# Two Helices on a Rhodanese-Family Surface

The surface covered here is helical and mixed in character. Part of it is greasy, with leucine, proline and phenylalanine side chains; part is basic, dominated by arginine; and one edge pairs a lysine with a methionine. It belongs to a rhodanese-related sulfurtransferase from Aerococcaceae, and the binder is a 92-residue minibinder. Nothing here was measured in a laboratory: the structures and the binding effects are all computational predictions.

Target sequence: MEATISIQELYQKTQEGPLNIIDVRSKEEYGEGHIPGSKNLPLNELPKKYTTLSPHEDYYLVCHSSGRSKRAYQFLSKMNYNVTYATTGVPSWPGSLATD

Starting binder sequence: SETLVEKKIKKAKALANYFKKESKKSKSKSIILRGIFEAFNKVAEDGLEELIELLKELSDDEERKERIYKNWSELQNLRDEMEELYDEYESQ

This is the structural model for those sequences.
Amino acid sequence: MEATISIQELYQKTQEGPLNIIDVRSKEEYGEGHIPGSKNLPLNELPKKYTTLSPHEDYYLVCHSSGRSKRAYQFLSKMNYNVTYATTGVPSWPGSLATD
Amino acid sequence: SETLVEKKIKKAKALANYFKKESKKSKSKSIILRGIFEAFNKVAEDGLEELIELLKELSDDEERKERIYKNWSELQNLRDEMEELYDEYESQ
């Protein structure tokens, strides 16, 4: 069974404390607006850069919809990371987006 | 193997091109186009799984690593293209 979360549930969790949110969209998409506090790790760079993540922390994966997040989830799960992916994307985020 | 990944990428490209060509022909080809889309997804997933296994065998061979990264990017770009093509087809 896949570990999934709705964007609304993810938003509620961020109100309860900081989360490790990974945005797997392109650098350009991330720069145009992203969930505050999220880090960008584009799907295309994932096999090169995934070791920057800790296998002992929980990560929440987001993208524009769910396709790239699910693909990143499949990869990181097979590499034994603790990951959950959002079933919708950044456009469904109920809060303000950042550009920093 | 890397050879297996390259064969899967070639097949995925062929299926994406075939989908694009067939989607322009006829309104009544939804079963065929869905079949091509499903075949593409299977081939792409097989290629991805092989790439993951190659990464788990990762060595100090930087040329091999770079080929794996390049094939990964190409496969993800093909999957993005196919999803856009399929979404466009479904919206008609």
């Amino acid at each position: 069974m896949e570990a999934t979360i709705s964007i609304q549930e993810l938003y509620q969790k961020t109100q309860e404390g900081p989360l490790n949110i990974i945005d797997v969209r392109s650098k350009e998409e991330y720069g145009e607006g992203h969930i505050p506090g999220s880090k960008n790790l584009p799907l295309n760079e994932l096999p090169k850069k995934y070791t920057t993540l800790s296998p002992h922390e929980d990560y929440y994966l987001v993208c524009h919809s769910s396709g790239r997040s699910k693909r990143a989830y499949q990869f990181l799960s097979k590499m034994n990371y603790n990951v959950t992916y959002a079933t919708t994307g950044v456009p469904s985020w109920p809060g303000s987006l950042a550009t920093d | 193997s890397e050879t297996l990944v390259e064969k899967k990428i070639k097949k995925a490209k062929a299926l994406a091109n075939y989908f694009k060509k067939e989607s322009k022909k006829s309104k009544s080809k939804s079963i065929i186009l869905r079949g091509i889309f499903e075949a593409f997804n299977k081939v792409a997933e097989d290629g991805l799984e092989e790439l993951i296994e190659l990464l788990k065998e990762l060595s100090d061979d930087e040329e091999r690593k770079e080929r794996i990264y390049k094939n990964w990017s190409e496969l993800q770009n093909l999957r993005d293209e196919m999803e856009e093509l399929y979404d466009e087809y479904e919206s008609q």

The binder meets the target through its helices 2 and 3. On helix 2, binder E49 forms a salt bridge with target K78, while I52, L55 and K56 cover target P47, F75, K78 and M79. On helix 3, binder Y69 and W72 lie over target L43, N44, P47 and K48, with W72 also reaching F75. S73 and N77 hydrogen-bond to target N44, and Q76, D80 and E83 engage target R71. This design is the first reference. A variant replaces it only if predicted to bind better, and then all its substitutions are carried forward.

## The greasy patch: target L43, P47 and F75

Round 1 combines L55I, W72L, S73Y and E83Y. With the starting design as the baseline, this set is predicted to lower affinity for the target by a large margin, and the reference stands. In the reference, binder L55 touches target P47, F75 and M79; the W72 side chain hydrogen-bonds to the backbone of target L43 and covers N44, P47 and F75; S73 bonds to the backbone of N44; and E83 pairs with R71. The variant has no reliably modelled position, so its new contacts cannot be read. A likely factor is that leucine at 72 can fill space but cannot hydrogen-bond as tryptophan does.

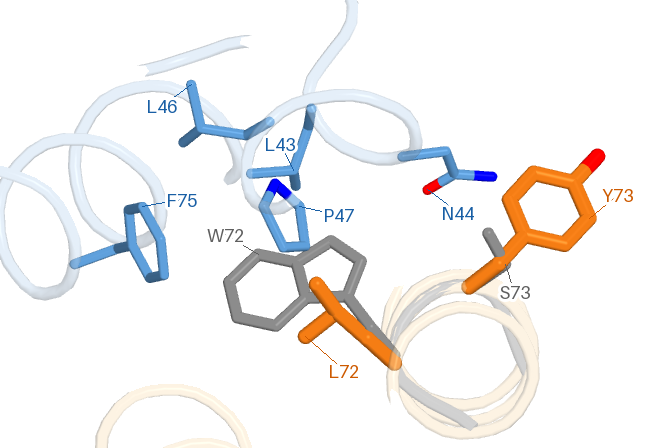
W72L and S73Y laid onto the reference pose, with old side chains gray, new ones orange and target L43, N44, L46, P47 and F75 blue. Dashes in these pictures mark polar contacts in a single prediction; a bond that most other predictions lack is treated as absent in the text.

Round 2 combines L55D, W72Y and Q76H. For this variant, the predicted binding affinity declines steeply, and the reference is unchanged. Binder L55 and W72 both sit against target P47 and F75, while Q76 touches L43 and hydrogen-bonds to R71. Again the model gives no dependable placement. The most plausible problem is L55D, which puts a negative charge where the target offers mainly greasy side chains.

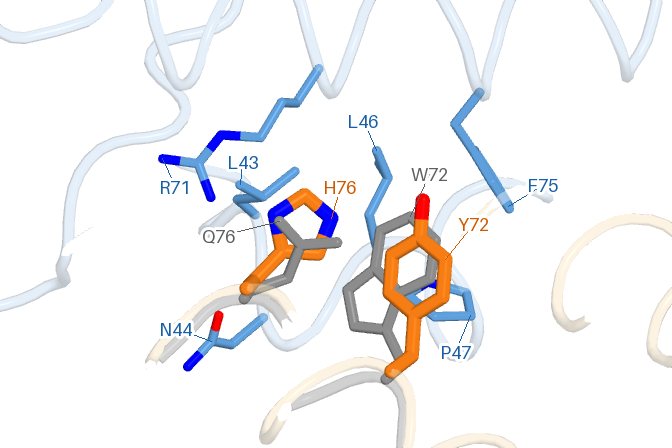
W72Y and Q76H laid onto the reference pose, near target L43, N44, L46, P47, R71 and F75.

Round 3 combines E49Y, Y69G and S73Y. Predicted outcome: a large loss of affinity, so the reference is kept. This time the contacts are visible. Y49 only grazes target K78, where E49 had a salt bridge, and G69 leaves little more than a trace of contact with P47, where Y69 had covered P47 and K48. Y73 now lies against target L43 and N44, but W72 gives up its hydrogen bond to the L43 backbone and its contact with N44. A new salt bridge from binder E66 to target K48 does not compensate. Glycine has no side chain with which to replace the lost ring, which probably contributes.

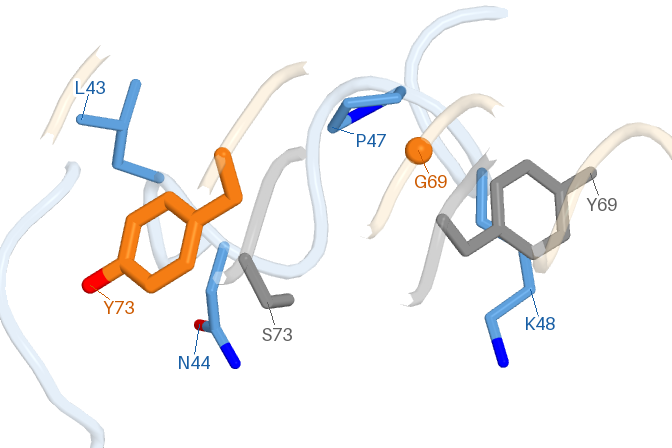
S73Y and Y69G beside target L43, N44, P47 and K48.

## The K78 and M79 edge

Round 4 combines I52F, K56L and L58A. With the reference as the baseline, the set is predicted to lower affinity, a plain loss rather than a large one, and it is not adopted. F52 keeps the contacts of I52 with target F75 and K78 and adds M79. L56 still touches M79 but loses the lysine's hydrogen bond to the backbone of K78. Position 58 has no steady contact before or after. Elsewhere, binder E49 loses its salt bridge with K78 and S73 its bond to the N44 backbone. Added greasy contact may not repay the polar contacts lost.

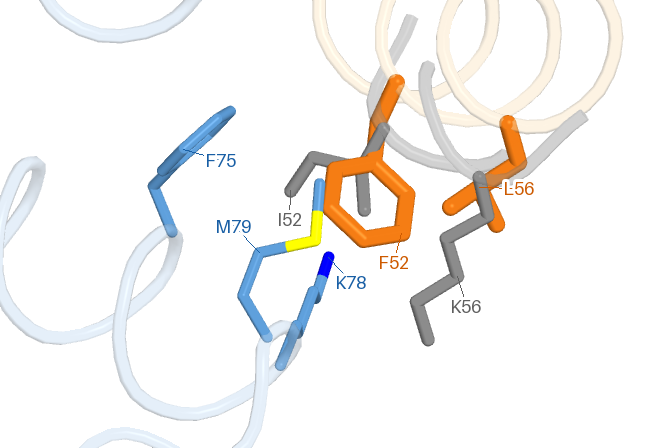
I52F and K56L beside target F75, K78 and M79.

Round 5 combines L55N, W72H and R79L. For this variant, the predicted binding affinity falls sharply, and the reference remains. L55N places a polar side chain against target P47, F75 and M79. W72H swaps a large ring system for a smaller, more polar one. R79L removes a positive charge that sits close to the like charge of target R71. No trustworthy pose emerges, so the three cannot be weighed separately, but the loss of greasy surface at 55 and 72 is a reasonable suspect.

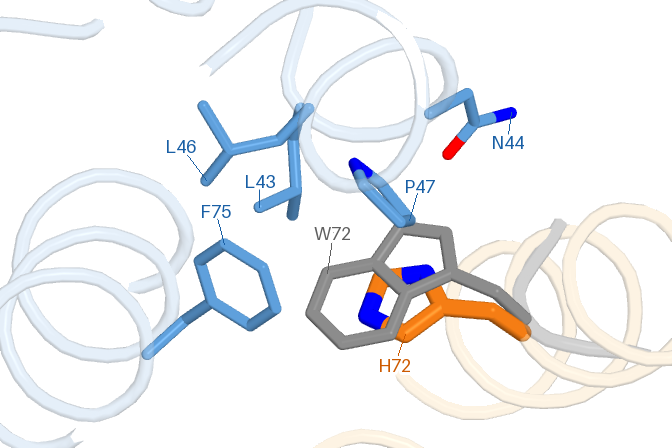
W72H laid onto the reference pose, near target L43, N44, L46, P47 and F75.

Round 6 combines L55V, K56L, Y69E and R79S. Predicted outcome: a large loss of affinity, with no change of reference. Valine keeps position 55 greasy, and leucine at 56 could still meet target M79, though without the lysine's hydrogen bond to the K78 backbone. Y69E removes the ring that covers target P47 and K48. The complex is not modelled with confidence; losing that ring may matter, but the four substitutions cannot be separated.

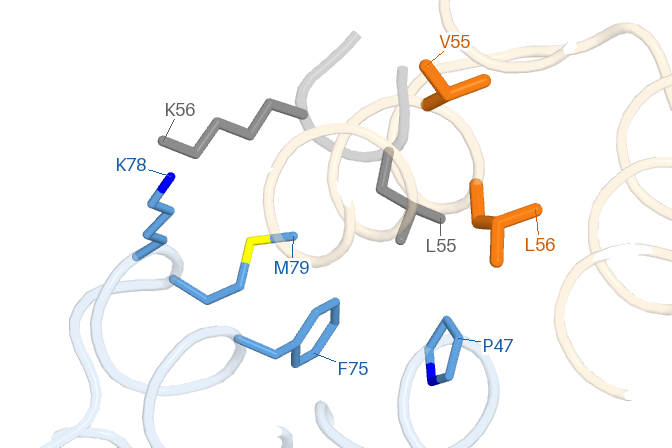
L55V and K56L laid onto the reference pose, near target P47, F75, K78 and M79.

## Around the charge of R71

Round 7 combines E49K, W72N, D80E and E83T. Against the reference, the set is predicted to lower affinity by a wide margin and is set aside. Binder E49, D80 and E83 all form salt bridges in the reference, the first with target K78 and the others with R71. D80E preserves the charge, E83T removes it, and E49K reverses it, setting lysine against lysine. W72N also strips the large ring from the greasy patch. The variant's pose is unreliable, but repulsion at K78 is a sensible inference.

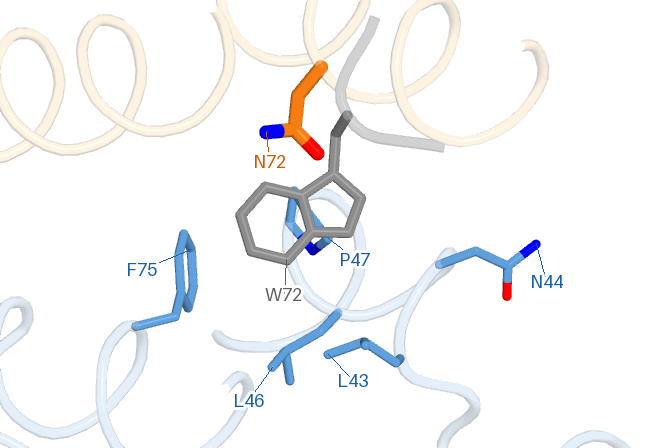
W72N beside target L43, N44, L46, P47 and F75.

Round 8 combines Y69D, S73L and Q76Y. For this variant, the predicted affinity drops heavily, and the reference holds. S73 hydrogen-bonds to the backbone of target N44, which leucine's side chain cannot do. Q76 both touches L43 and bonds to R71, and Y69 covers P47 and K48. With no dependable pose to inspect, the lost hydrogen-bonding ability at 73 is one probable cause among several.

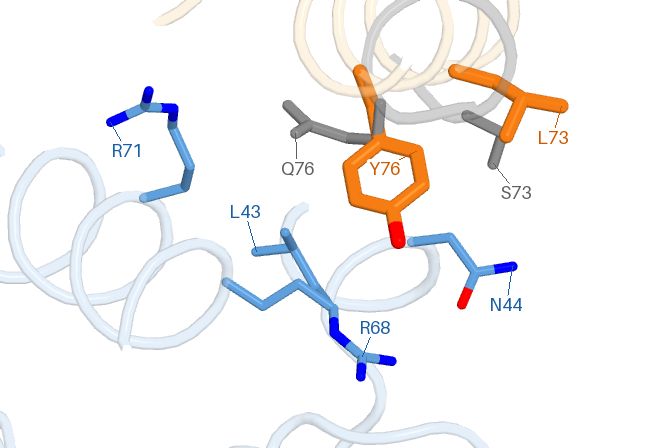
Q76Y and S73L beside target L43, N44, R68 and R71.

Round 9 combines Y69I, R79E and E83H. Predicted outcome: a large loss of affinity, and the reference stays. The contacts look better than that. I69 still covers target P47 and K48, and E79 turns a like-charge approach to R71 into a salt bridge. Against this, H83 finds no steady partner where E83 had paired with R71, Q76 loses its backbone hydrogen bond to R71, and L55 loses P47. These changes do not fully explain so large a drop.

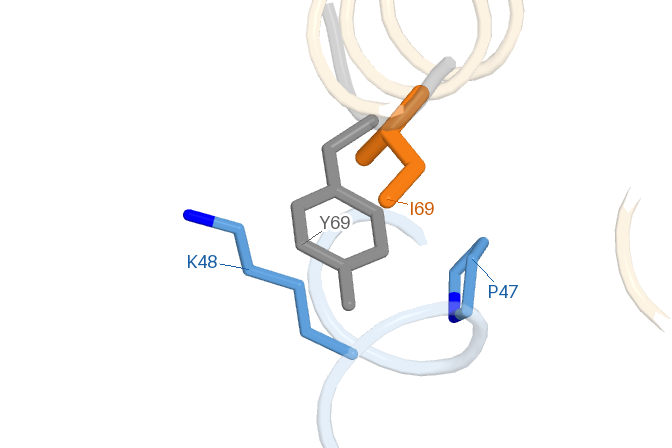
Y69I beside target P47 and K48.

Round 10 combines K56D, Y69V and Q76L. With the reference as the baseline, the predicted affinity is much lower, so nothing is carried forward. K56 bonds to the backbone of target K78 and rests on M79; Q76 bonds to R71. The variant has no settled pose. Q76L gives up the side chain's hydrogen bond to R71, a likely cost, though the other two substitutions may share the blame.

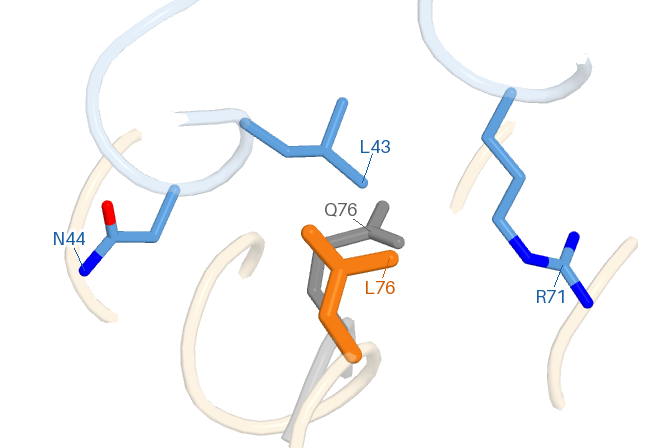
Q76L beside target L43, N44 and R71.

## Around F75 and N44

Round 11 combines K27P, L55A and D80N. For this variant, the predicted binding affinity improves plainly, and all three substitutions enter the new reference. A55 keeps only the contact with target F75, giving up P47 and M79. N80 exchanges a salt bridge with R71 for a hydrogen bond. Position 27 touches nothing before or after. Binder E45 gains a hydrogen bond to target Q74 and I52 a contact with it, while E49 and K56 lose their polar contacts with K78. A smaller side chain at 55 may let the helix settle differently, but the contacts do not show which substitution helps.

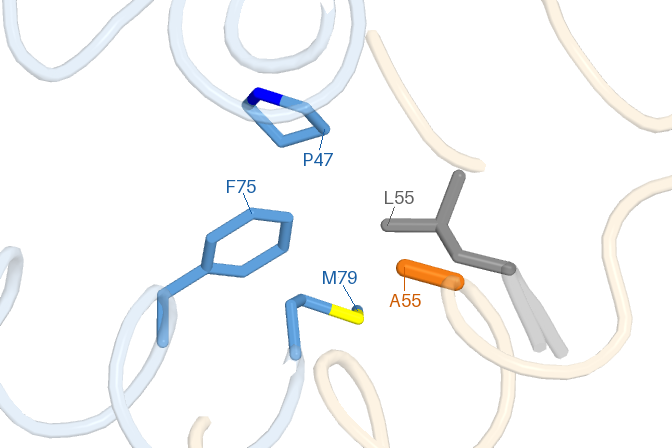
L55A beside target P47, F75 and M79.

Round 12 combines Y69E, S73T and E83D. Predicted outcome: a large loss of affinity against the new reference, which stays. T73 keeps the hydrogen bond and contact with target N44, and D83 keeps the salt bridge with R71. Binder E45 and E49 even gain salt bridges with K78. But E69 touches N44 instead of P47 and K48, and A55 loses F75. The missing tyrosine ring is the likeliest weakness.

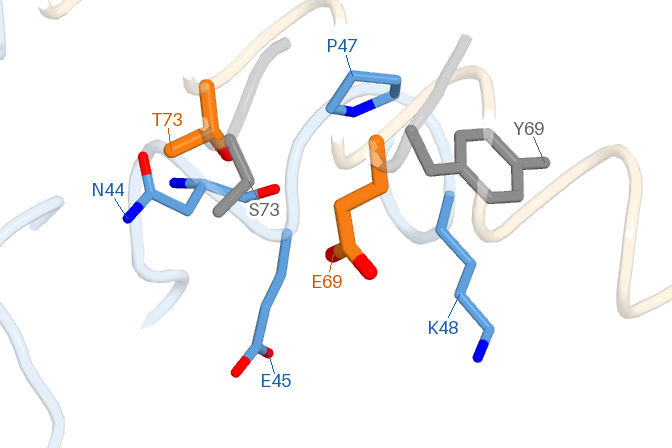
Y69E and S73T beside target N44, E45, P47 and K48.

Round 13 combines K56R, Y69A and E83W. The set is predicted to lower affinity greatly relative to the reference and is dropped. K56R keeps the positive charge near target M79, Y69A removes most of the side chain over P47 and K48, and E83W removes the negative charge that pairs with R71. No reliable pose is available; the lost charge pairing is a plausible cause, but not an isolated one.

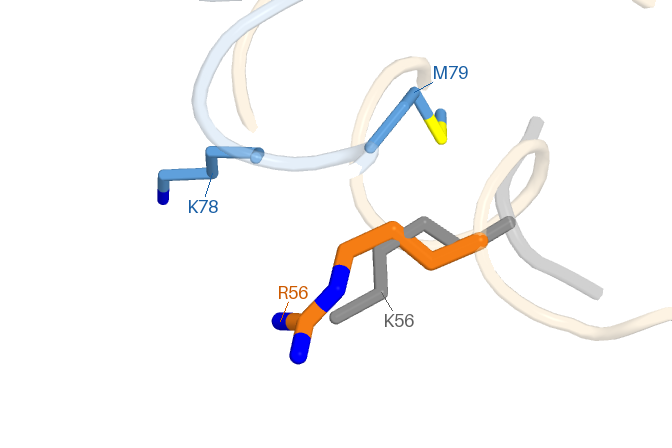
K56R beside target K78 and M79.

## From Q74 to the helix ends

Round 14 combines E45R, L48I, A55S and E83D. For this variant, the predicted affinity declines plainly, and the reference is retained. S55 still touches target F75 and D83 still pairs with R71. R45, however, loses the hydrogen bond that binder E45 made to target Q74, and I48 loses a faint contact with R71 and Q74. Those losses fit the direction of the result without proving its cause.

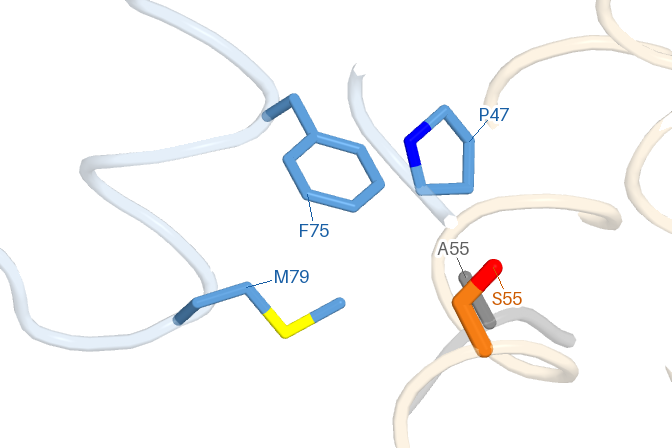
A55S beside target P47, F75 and M79.

Round 15 combines E53D, A55V, W72H and S73Q. Predicted outcome: a large loss of affinity, leaving the reference in place. In the reference, W72 bonds to the backbone of target L43 and covers L43, N44, L46, P47 and F75. S73 bonds to N44, A55 touches F75, and E53 only skims K78. The variant's pose cannot be trusted. Histidine offers less greasy surface than tryptophan, which probably contributes.

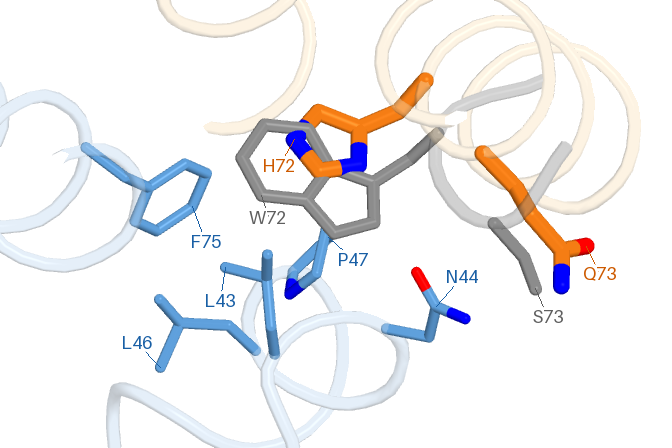
W72H and S73Q beside target L43, N44, L46, P47 and F75.

Round 16 combines E53D, Y69R, Q76L and R79Q. Measured against the reference, the predicted affinity is plainly lower, and the set is not kept. R69 forms a salt bridge with target E45 and still touches K48, but leaves P47. L76 keeps L43 and loses its hydrogen bond to R71, while Q79 gains one. Binder E45 switches from Q74 to a salt bridge with R71, and S73 loses its hydrogen bond to N44. The new charge pairs apparently do not offset the other losses.

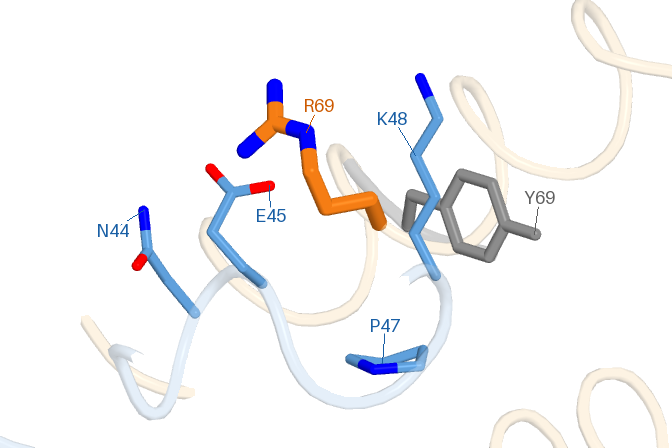
Y69R beside target N44, E45, P47 and K48.

Round 17 combines K56H, N77T, R79Q and E88D. For this variant, the predicted binding affinity improves plainly, and all four substitutions are carried forward. H56 touches both target K78 and M79, where K56 met only M79. T77 keeps the hydrogen bond to N44. Q79 still lies against R71 but no longer brings a like charge to it, a likely benefit. S73 adds a backbone hydrogen bond to N44, and position 88 has no steady contact either way. The gain belongs to the set, not to any one member.

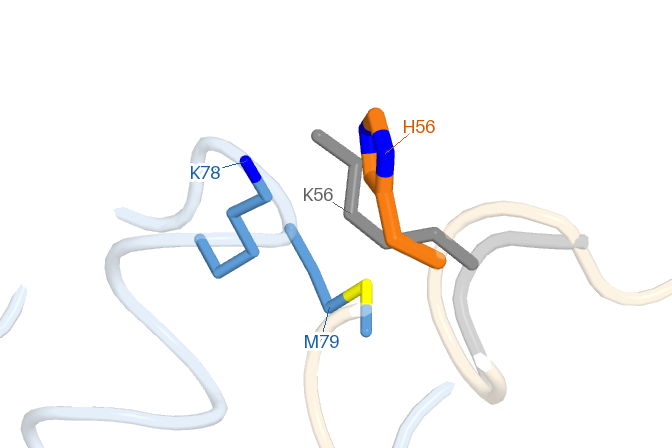
K56H beside target K78 and M79.

## What this surface wants from a binder

The round 17 variant is the overall best, with a predicted affinity far better than the starting design's. It carries K27P, L55A, K56H, N77T, R79Q, D80N and E88D.

Final binder sequence: SETLVEKKIKKAKALANYFKKESKKSPSKSIILRGIFEAFNKVAEDGLEELIELAHELSDDEERKERIYKNWSELQTLQNEMEELYDDYESQ

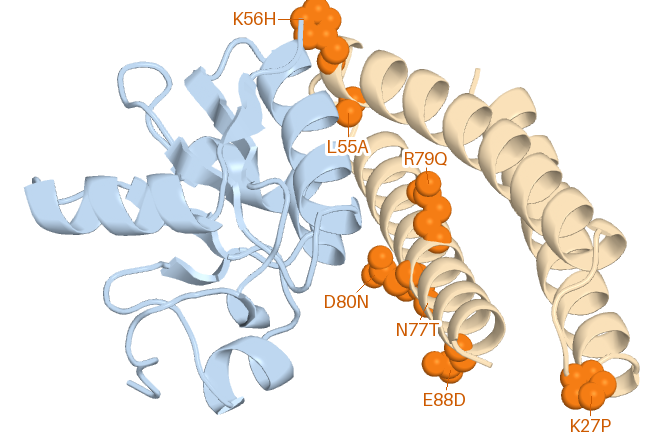
The whole final complex, with the target pale blue, the binder pale orange and the side chains that differ from the start shown as orange spheres.

The predictions favor tryptophan at binder 72, where it covers target L43, N44, P47 and F75 and bonds to the L43 backbone. Leucine, tyrosine, histidine and asparagine appear there only in variants with large predicted losses, always alongside other changes. Tyrosine at 69, over P47 and K48, has a similar record: small, greasy and charged replacements all sit in losing sets, although isoleucine keeps the same contacts.

Around target R71, the predictions favor glutamate at 83 for its salt bridge, glutamine at 76 for its hydrogen bond, and neutral polar groups at 79 and 80. Aspartate at 83 keeps the bridge yet appears only in losing sets, and glutamine at 79 appears in both a losing and a winning one. Serine at 73 suits N44; bulkier replacements fare poorly in combination, even threonine, which keeps the contact.

On helix 2, alanine at 55 is favored against F75, while histidine at 56 fits the K78 and M79 edge. A binder here should avoid placing positive charge against K78, trading the large rings for small or charged groups, and giving up polar contacts merely to add grease. Because every round changed several residues at once, these are preferences to test one at a time.